# Side-chain replacements in a minibinder against an RNA polymerase sigma factor

The target is a bacterial RNA polymerase sigma factor.

Target sequence: MFSIQAQKQLEYLIDTYENLIFTVCYRLTGNYFDSQDLTQETFLSAYKHLSHFDGRNEKAWLTRIATNKCIDYLKRAGRNTYPTEDEYFLQLQTRGPTLEENILEQEVRTQLLQYCRLLKEPYREIAVLYFYQELGFSEIAQRTGKNLKTVQTQVYRAKAMLKKFYEKEGYGHGQKALPAGRTAQNRG

Starting binder: MSEDEVEIKIIRRSSPGRPPWLIAILVDPDGEILDARSYDMDTDDEEEVAEEMRRRFRELLAQ

Predicted starting complex, target first:
Amino acid sequence: MFSIQAQKQLEYLIDTYENLIFTVCYRLTGNYFDSQDLTQETFLSAYKHLSHFDGRNEKAWLTRIATNKCIDYLKRAGRNTYPTEDEYFLQLQTRGPTLEENILEQEVRTQLLQYCRLLKEPYREIAVLYFYQELGFSEIAQRTGKNLKTVQTQVYRAKAMLKKFYEKEGYGHGQKALPAGRTAQNRG
Amino acid sequence: MSEDEVEIKIIRRSSPGRPPWLIAILVDPDGEILDARSYDMDTDDEEEVAEEMRRRFRELLAQ
Repeated sequence: MFSIQAQKQLEYLIDTYENLIFTVCYRLTGNYFDSQDLTQETFLSAYKHLSHFDGRNEKAWLTRIATNKCIDYLKRAGRNTYPTEDEYFLQLQTRGPTLEENILEQEVRTQLLQYCRLLKEPYREIAVLYFYQELGFSEIAQRTGKNLKTVQTQVYRAKAMLKKFYEKEGYGHGQKALPAGRTAQNRG
Repeated sequence: MSEDEVEIKIIRRSSPGRPPWLIAILVDPDGEILDARSYDMDTDDEEEVAEEMRRRFRELLAQ
């Protein structure tokens, strides 16, 4: 049950679906960093339940897990609008993937770059190199002439600053009007 | 079950376009998952991750 085969299957699922799951999470949360966390939690949950998965409809299965985790996250973050049912996410599955995923990816990267550019040096350069250009710490150290520890520290501080920009846009408080579709808030 | 009977498996993930991360999995001798957590590769080393997983298991055993 929990075997070398299960580990290889998880790695396959991550390699195949990580970008899709991130896109689902970002569409619901609008937050680059929360989407990374929710993506990781999705695959962790998938691994824990892998033995009960029949091996079919992998995409739908993973998307449902991700959607449910995003809804739970939005509820804990105090959103006053959110999907009330899983039906919204089933509709996403029945429409299938489209060029829309590529367009959303461009929007994710554009927003991330815009926030990176709001930082002051030395954090702006470090954030662009690490979060936008996706370079590793060692390569950044070589390019900037900084030691590895300095790069790590500056990346962590830049991450904290970037997270605040996402929070200031009302993210996590239900201020960003994501179309949750059939969300019916009971005002009773 | 004792702490010495469990195994910790580390699965590293580094994909183009995504920050690196890892999954730490605590398994019993039969391969059953007892606990699992994700970690950022940038903040922890594997020995610290393994020790955290063992500490969490010790807490479960103390119940």

Every structure and every effect on binding described here is computed rather than measured.

## The strands and their flanking loops

The binder's loop residue I33 rests against the target's Y47 and K48. Which is predicted to bind more tightly, the I33V variant or the starting design?

Prediction: Neither; they look equivalent, and the starting design stays. The shorter valine keeps Y47 but loses K48, suggesting that this contact with the lysine matters little.

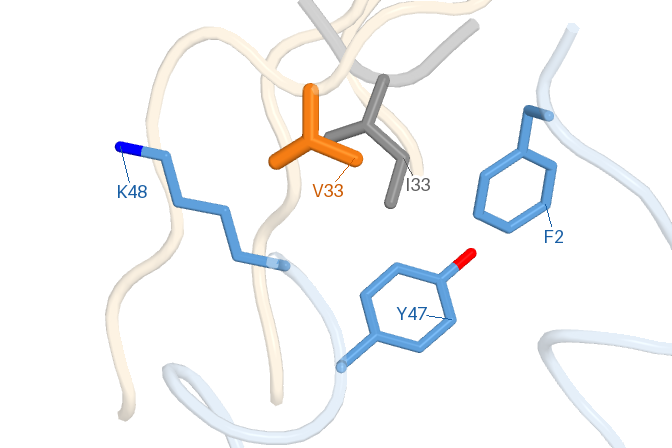
I33V near target F2, Y47 and K48, with the old side chain gray, the new one orange and target residues blue. Each close-up shows one of several predicted models, with close polar atoms joined by dashes; a bond that most other predictions lack is treated as absent in the text.

On strand 3, binder D40 forms a salt bridge with target K159. True or false: D40Y changes predicted binding very little?

Prediction: False; binding deteriorates, and D40 stays. The variant cannot be placed reliably on the target, but a bulky, neutral ring plausibly makes a poor substitute for the charge pair.

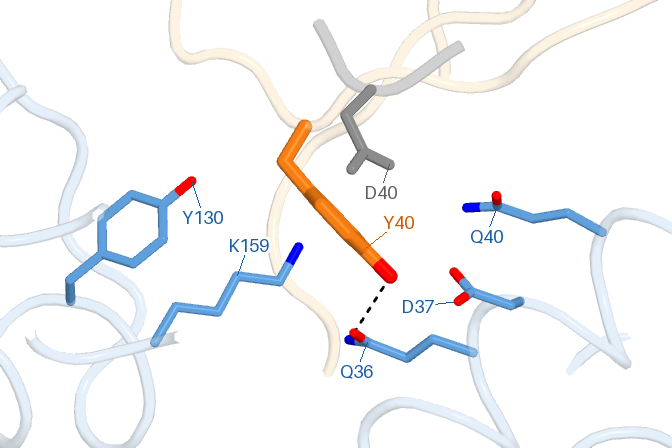
D40Y near target Q36, Q40, Y130 and K159.

Binder I25, on strand 2, lies against target Y47. Is I25F expected to improve, impair or maintain binding?

Prediction: It likely improves binding and becomes the best design so far. Phenylalanine touches target F2 as well as Y47, and its larger ring probably suits this aromatic patch. The binder also shifts: its R13 gains a salt bridge and a hydrogen bond with target E11, while its R18 loses a hydrogen bond to target N19.

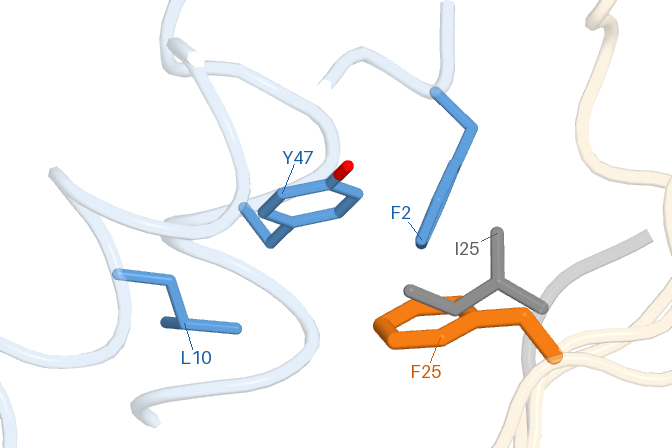
I25F near target F2, L10 and Y47.

Binder R37, on strand 3, contacts target A184. Which should bind more tightly, the R37A variant or the best design so far?

Prediction: The two look alike, so R37 stays. Alanine only grazes target L44, which implies that the arginine's contact is dispensable.

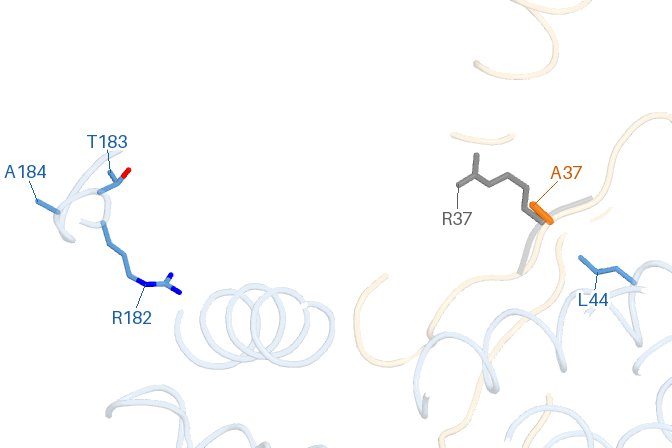
R37A near target L44, R182, T183 and A184.

Binder D40 pairs with target K159, while the binder's loop residues E32 and D42 brush target M1 and the area around Y130, respectively. True or false: E32R+D40L+D42N has little effect on predicted binding?

Prediction: False; binding weakens, and the variant is dropped. R32 settles against target M1 and N42 against target Y130 and L135, but L40 makes only glancing contacts. The lost salt bridge is a likely cause, though the replacements cannot be separated here.

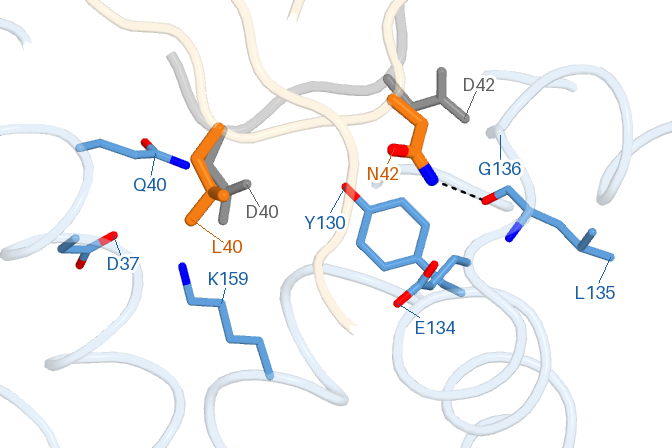
D40L and D42N near target Q40, Y130, L135 and K159.

On strand 1, binder R13 forms salt bridges with target E11 and D15 and leans on I14. Binder S38, on strand 3, hydrogen-bonds to target Q40, and R56 in the binder's helix skims target Q185. Should R13F+S38N+R56K improve, impair or maintain binding?

Prediction: It likely maintains binding and is not carried forward. In a shifted pose, F13 lies against target L10, E11 and I14, N38 hydrogen-bonds to target E41 and the Q40 backbone, and K56 has no lasting contact. The new packing and hydrogen bonds may offset the lost salt bridges.

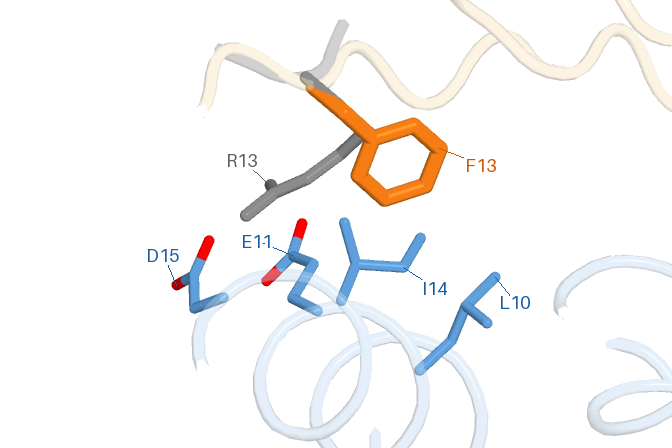
R13F near target L10, E11, I14 and D15.

## The interface arginines and strand 3

The binder's loop residue R18 lies along target E18, N19 and F22. Which is expected to bind more tightly, the R18Y variant or the best design so far?

Prediction: The best design so far, by a wide margin. No dependable pose emerges for the variant. A rigid, neutral ring may be unable to replace a flexible, positive side chain beside the target's acidic E18.

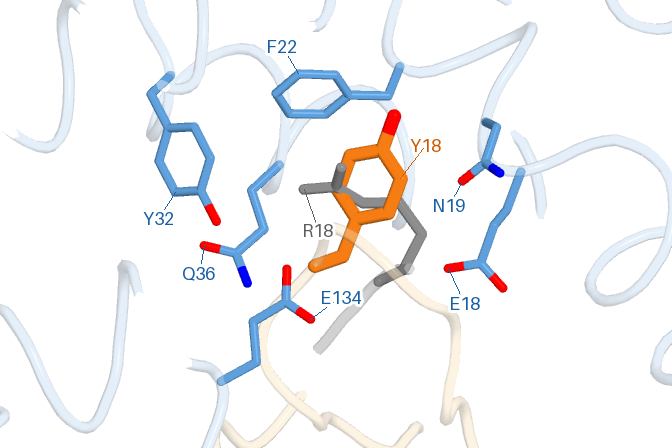
R18Y near target E18, N19 and F22.

Binder S38 sits against target Q40 and hydrogen-bonds to it. True or false: S38L leaves predicted binding nearly unchanged?

Prediction: False; binding deteriorates sharply, and S38 stays. The variant's placement is uncertain. Leucine's side chain cannot hydrogen-bond, and since the similarly sized asparagine is tolerated alongside other replacements, polarity may matter more here than size.

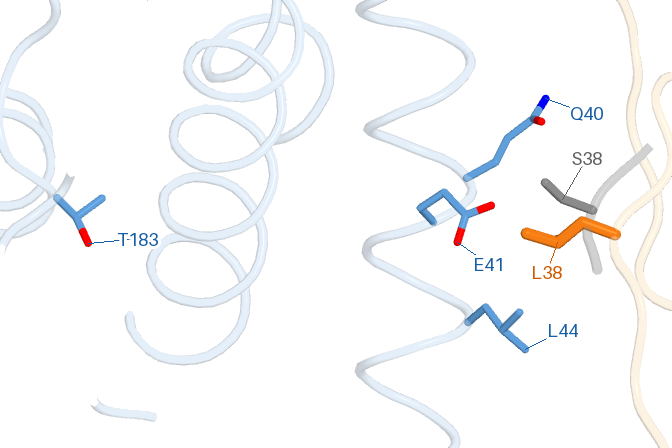
S38L near target Q40, E41 and L44.

Binder R13 pairs with target E11 and D15, binder F25 touches target F2 and Y47, and binder D40 pairs with target K159. Would R13K+F25M+D40N be expected to improve, impair or maintain binding?

Prediction: It likely impairs binding severely and is discarded. With no trustworthy pose, the cause is open. Each replacement looks mild, but together they remove arginine's broad hydrogen-bonding group, an aromatic ring and a negative charge, and those losses may add up.

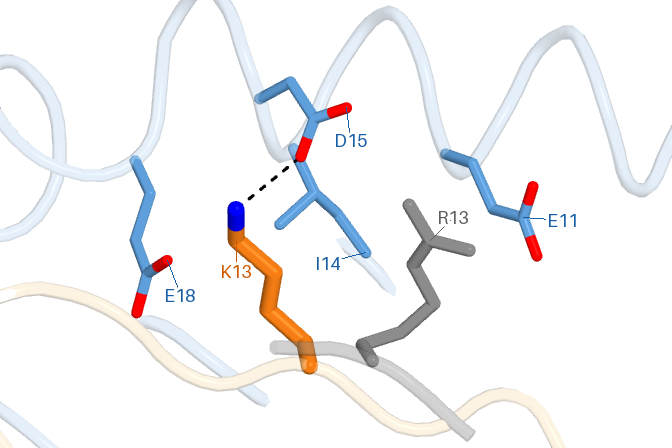
R13K near target E11, I14, D15 and E18.

Binder R37 still rests on target A184. Which should bind more tightly, the R37L variant or the best design so far?

Prediction: The best design so far does. Leucine scarcely reaches target L44, binder R13 loses its salt bridge to target E11, and binder R18 loses contact with target N19. Because alanine is tolerated here, leucine's branched bulk is a likelier cause than the missing arginine.

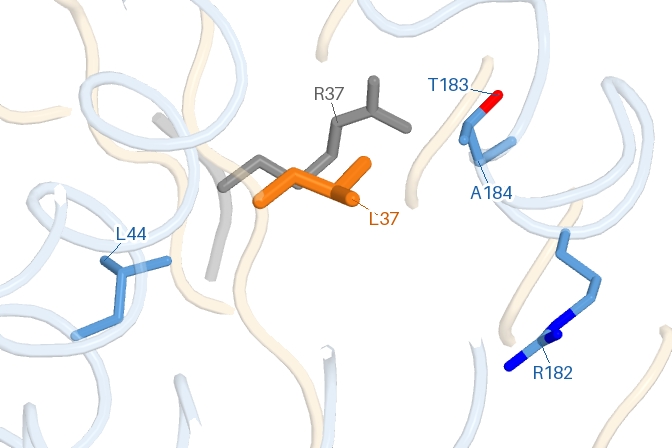
R37L near target L44, R182, T183 and A184.

Besides its salt bridges, binder R13 hydrogen-bonds to the backbone of target E11. True or false: R13Y makes little difference to predicted binding?

Prediction: False; binding is far weaker, and R13 stays. The variant has no well-defined pose. Losing the charge pairs probably hurts, yet the earlier phenylalanine variant loses them too and holds level. Its accompanying replacements may compensate, or tyrosine's hydroxyl may fit poorly.

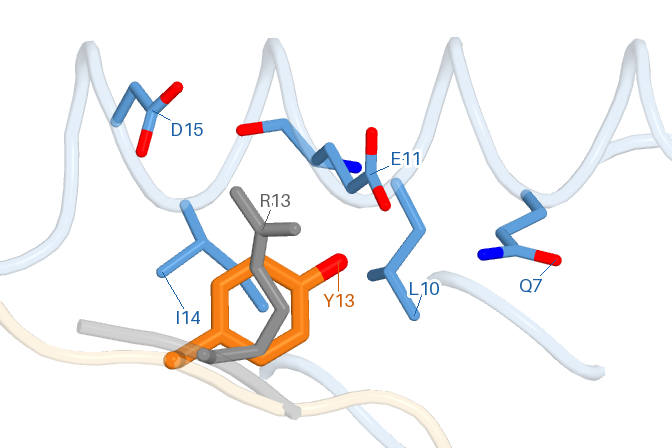
R13Y near target L10, E11, I14 and D15.

Binder R18 touches target E18, N19 and F22. Is R18H expected to improve, impair or maintain binding?

Prediction: It likely impairs binding and is not kept. Histidine still meets E18 and F22 and hydrogen-bonds to N19, but binder R13 loses its salt bridge and hydrogen bond to target E11. A shorter, mostly neutral side chain may seat the binder less well.

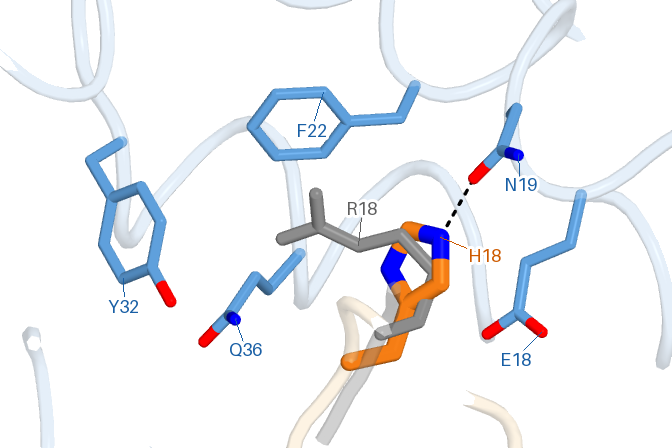
R18H near target E18, N19 and F22.

## The loops and neighbouring strand positions

The binder's loop residue T43 makes no consistent contact with the target. Which is predicted to bind more tightly, the T43L variant or the best design so far?

Prediction: The T43L variant, which becomes the best design so far. Leucine reaches target F137, V155 and Y156, probably burying a hydrophobic patch that the small, polar threonine leaves unused.

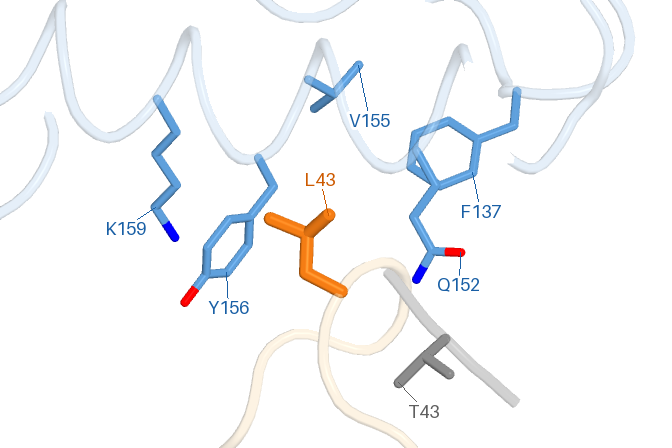
T43L near target F137, V155 and Y156, with the old binder laid onto the new pose.

The binder's loop residue P19 touches target Q36, its A36 on strand 3 grazes target L44, and its helical L60 has no steady partner on the target. True or false: P19L+A36V+L60R hardly changes predicted binding?

Prediction: False; binding improves, and all three replacements are carried forward. L19 nestles among target Y32, F33, Q36 and F131, V36 meets target K48, and R60 makes no lasting contact. Binder R18 also gains a salt bridge to target E105, and the backbone of binder G17 bonds to target E134, although some contacts with target E18 and N19 disappear. Leucine's fit among the aromatic rings is a plausible explanation, but no variant isolates it.

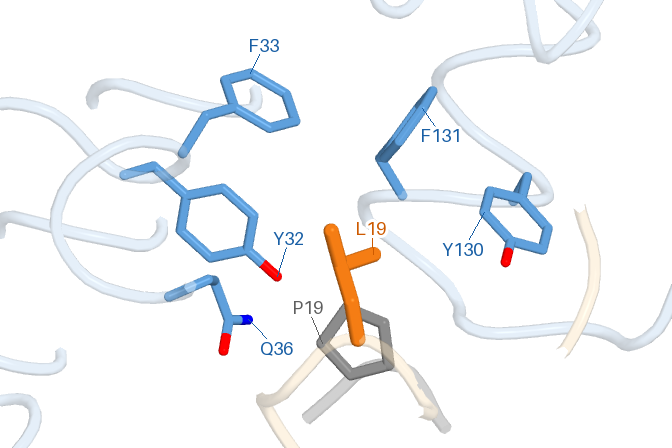
P19L near target Y32, F33, Q36 and F131.

Binder I33 now lies against target M1, F2 and Y47. Should I33S improve, impair or maintain binding?

Prediction: It likely improves binding, giving a new best design so far. Serine retains only Y47, which binder V36 now touches too. A small polar residue may suit this loop, but the contacts do not clearly explain the gain.

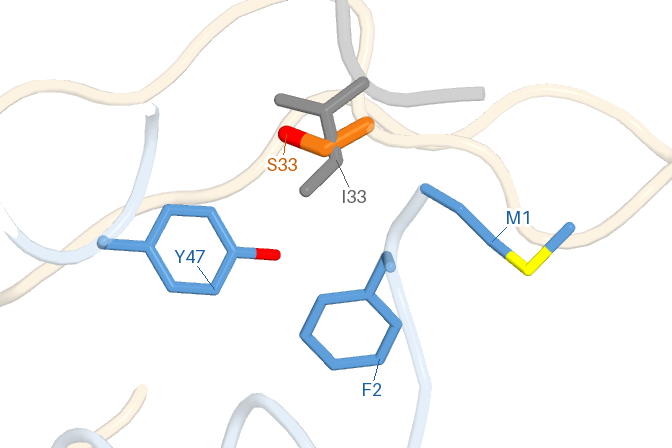
I33S near target M1, F2 and Y47.

The backbone of binder G17 bonds to target E134, binder L19 sits among target Y32, F33 and F131, and binder D35 on strand 3 has no regular target contact. Which should bind more tightly, G17F+L19P+D35E or the best design so far?

Prediction: The best design so far, and by a lot. F17 touches target F22, P19 touches target Y130, and E35 finds no steady partner. The E134 bond and leucine's aromatic contacts vanish, binder R18 loses target E105, and binder L43 loses target V155 and Y156. Removing glycine and adding proline may reshape the loop, though no single replacement can be blamed.

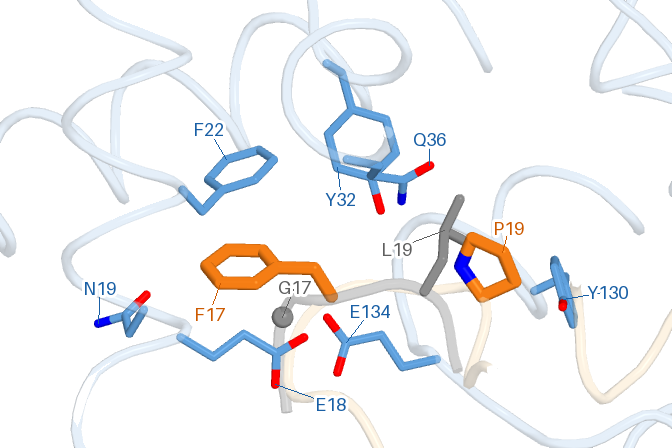
G17F and L19P near target F22, Y32, Y130 and E134.

Binder R37 now only brushes target L44. True or false: in this setting, R37A changes predicted binding very little?

Prediction: True, and R37 stays. Alanine brushes L44 too. Elsewhere, some contacts with target F2 give way to ones with target S3, Q7 and Y47, apparently an even trade.

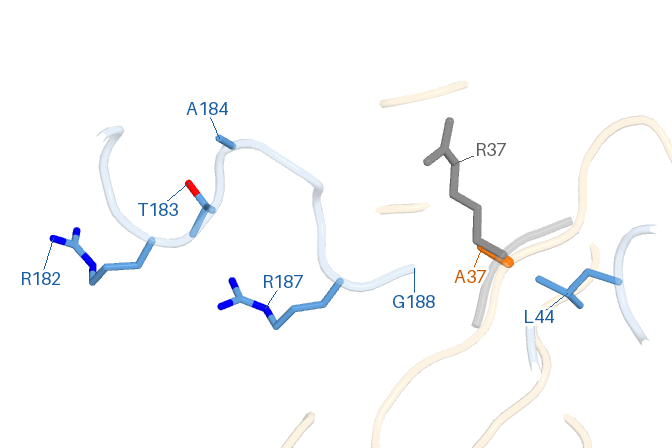
R37A near target L44, A184 and R187.

Binder R18 now touches target E18, F22 and Q36, hydrogen-bonds to N19 and pairs with E105. Is R18D expected to improve, impair or maintain binding?

Prediction: It likely impairs binding greatly and is rejected. The variant cannot be positioned with confidence. Aspartate is probably too short for these contacts, and its charge may be repelled by target E18 and E105.

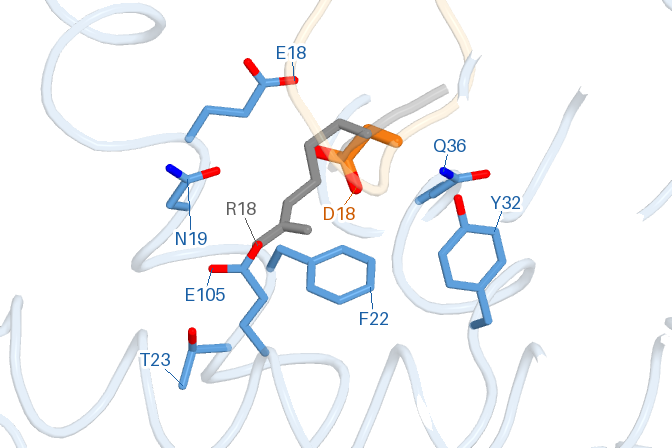
R18D near target E18, N19, F22 and E105.

## The interface as a whole

The best design overall carries P19L+I25F+I33S+A36V+T43L+L60R. It is predicted to bind far better than the starting design, with a confidently modelled interface.

Final binder: MSEDEVEIKIIRRSSPGRLPWLIAFLVDPDGESLDVRSYDMDLDDEEEVAEEMRRRFRERLAQ

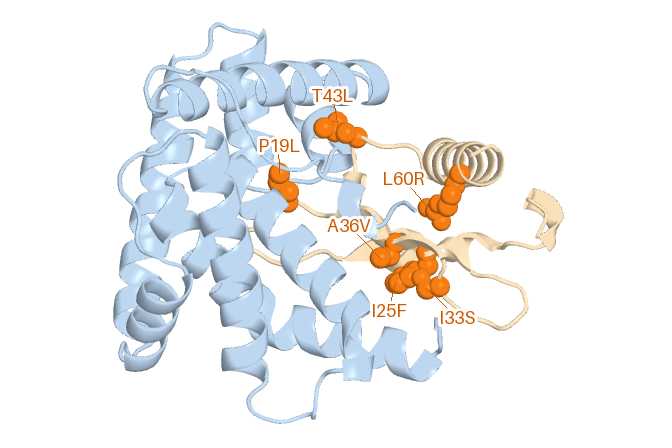
The final complex, with the target pale blue, the binder pale orange and side chains that differ from the start as orange spheres.

What does this target want from a binder?

The predictions favor hydrophobic side chains that reach the target's aromatic patches: phenylalanine at binder position 25 against target F2 and Y47, and leucine at 43 against target F137, V155 and Y156. Leucine at 19 and valine at 36 are favored as part of a group with L60R. More grease is not always favored, since serine outdoes isoleucine at 33.

They also favor keeping the binder's polar anchors: R13 for target E11 and D15, R18 for target E18, N19 and E105, D40 for target K159, and a small hydrogen-bonding residue at 38 for target Q40. Binder position 37 accepts arginine or alanine.

They disfavor tyrosine at binder positions 13, 18 or 40, histidine or aspartate at 18, and leucine at 37 or 38. The binder's G17 and L19 are best left in place, since the variant that replaces both is predicted to bind far more weakly.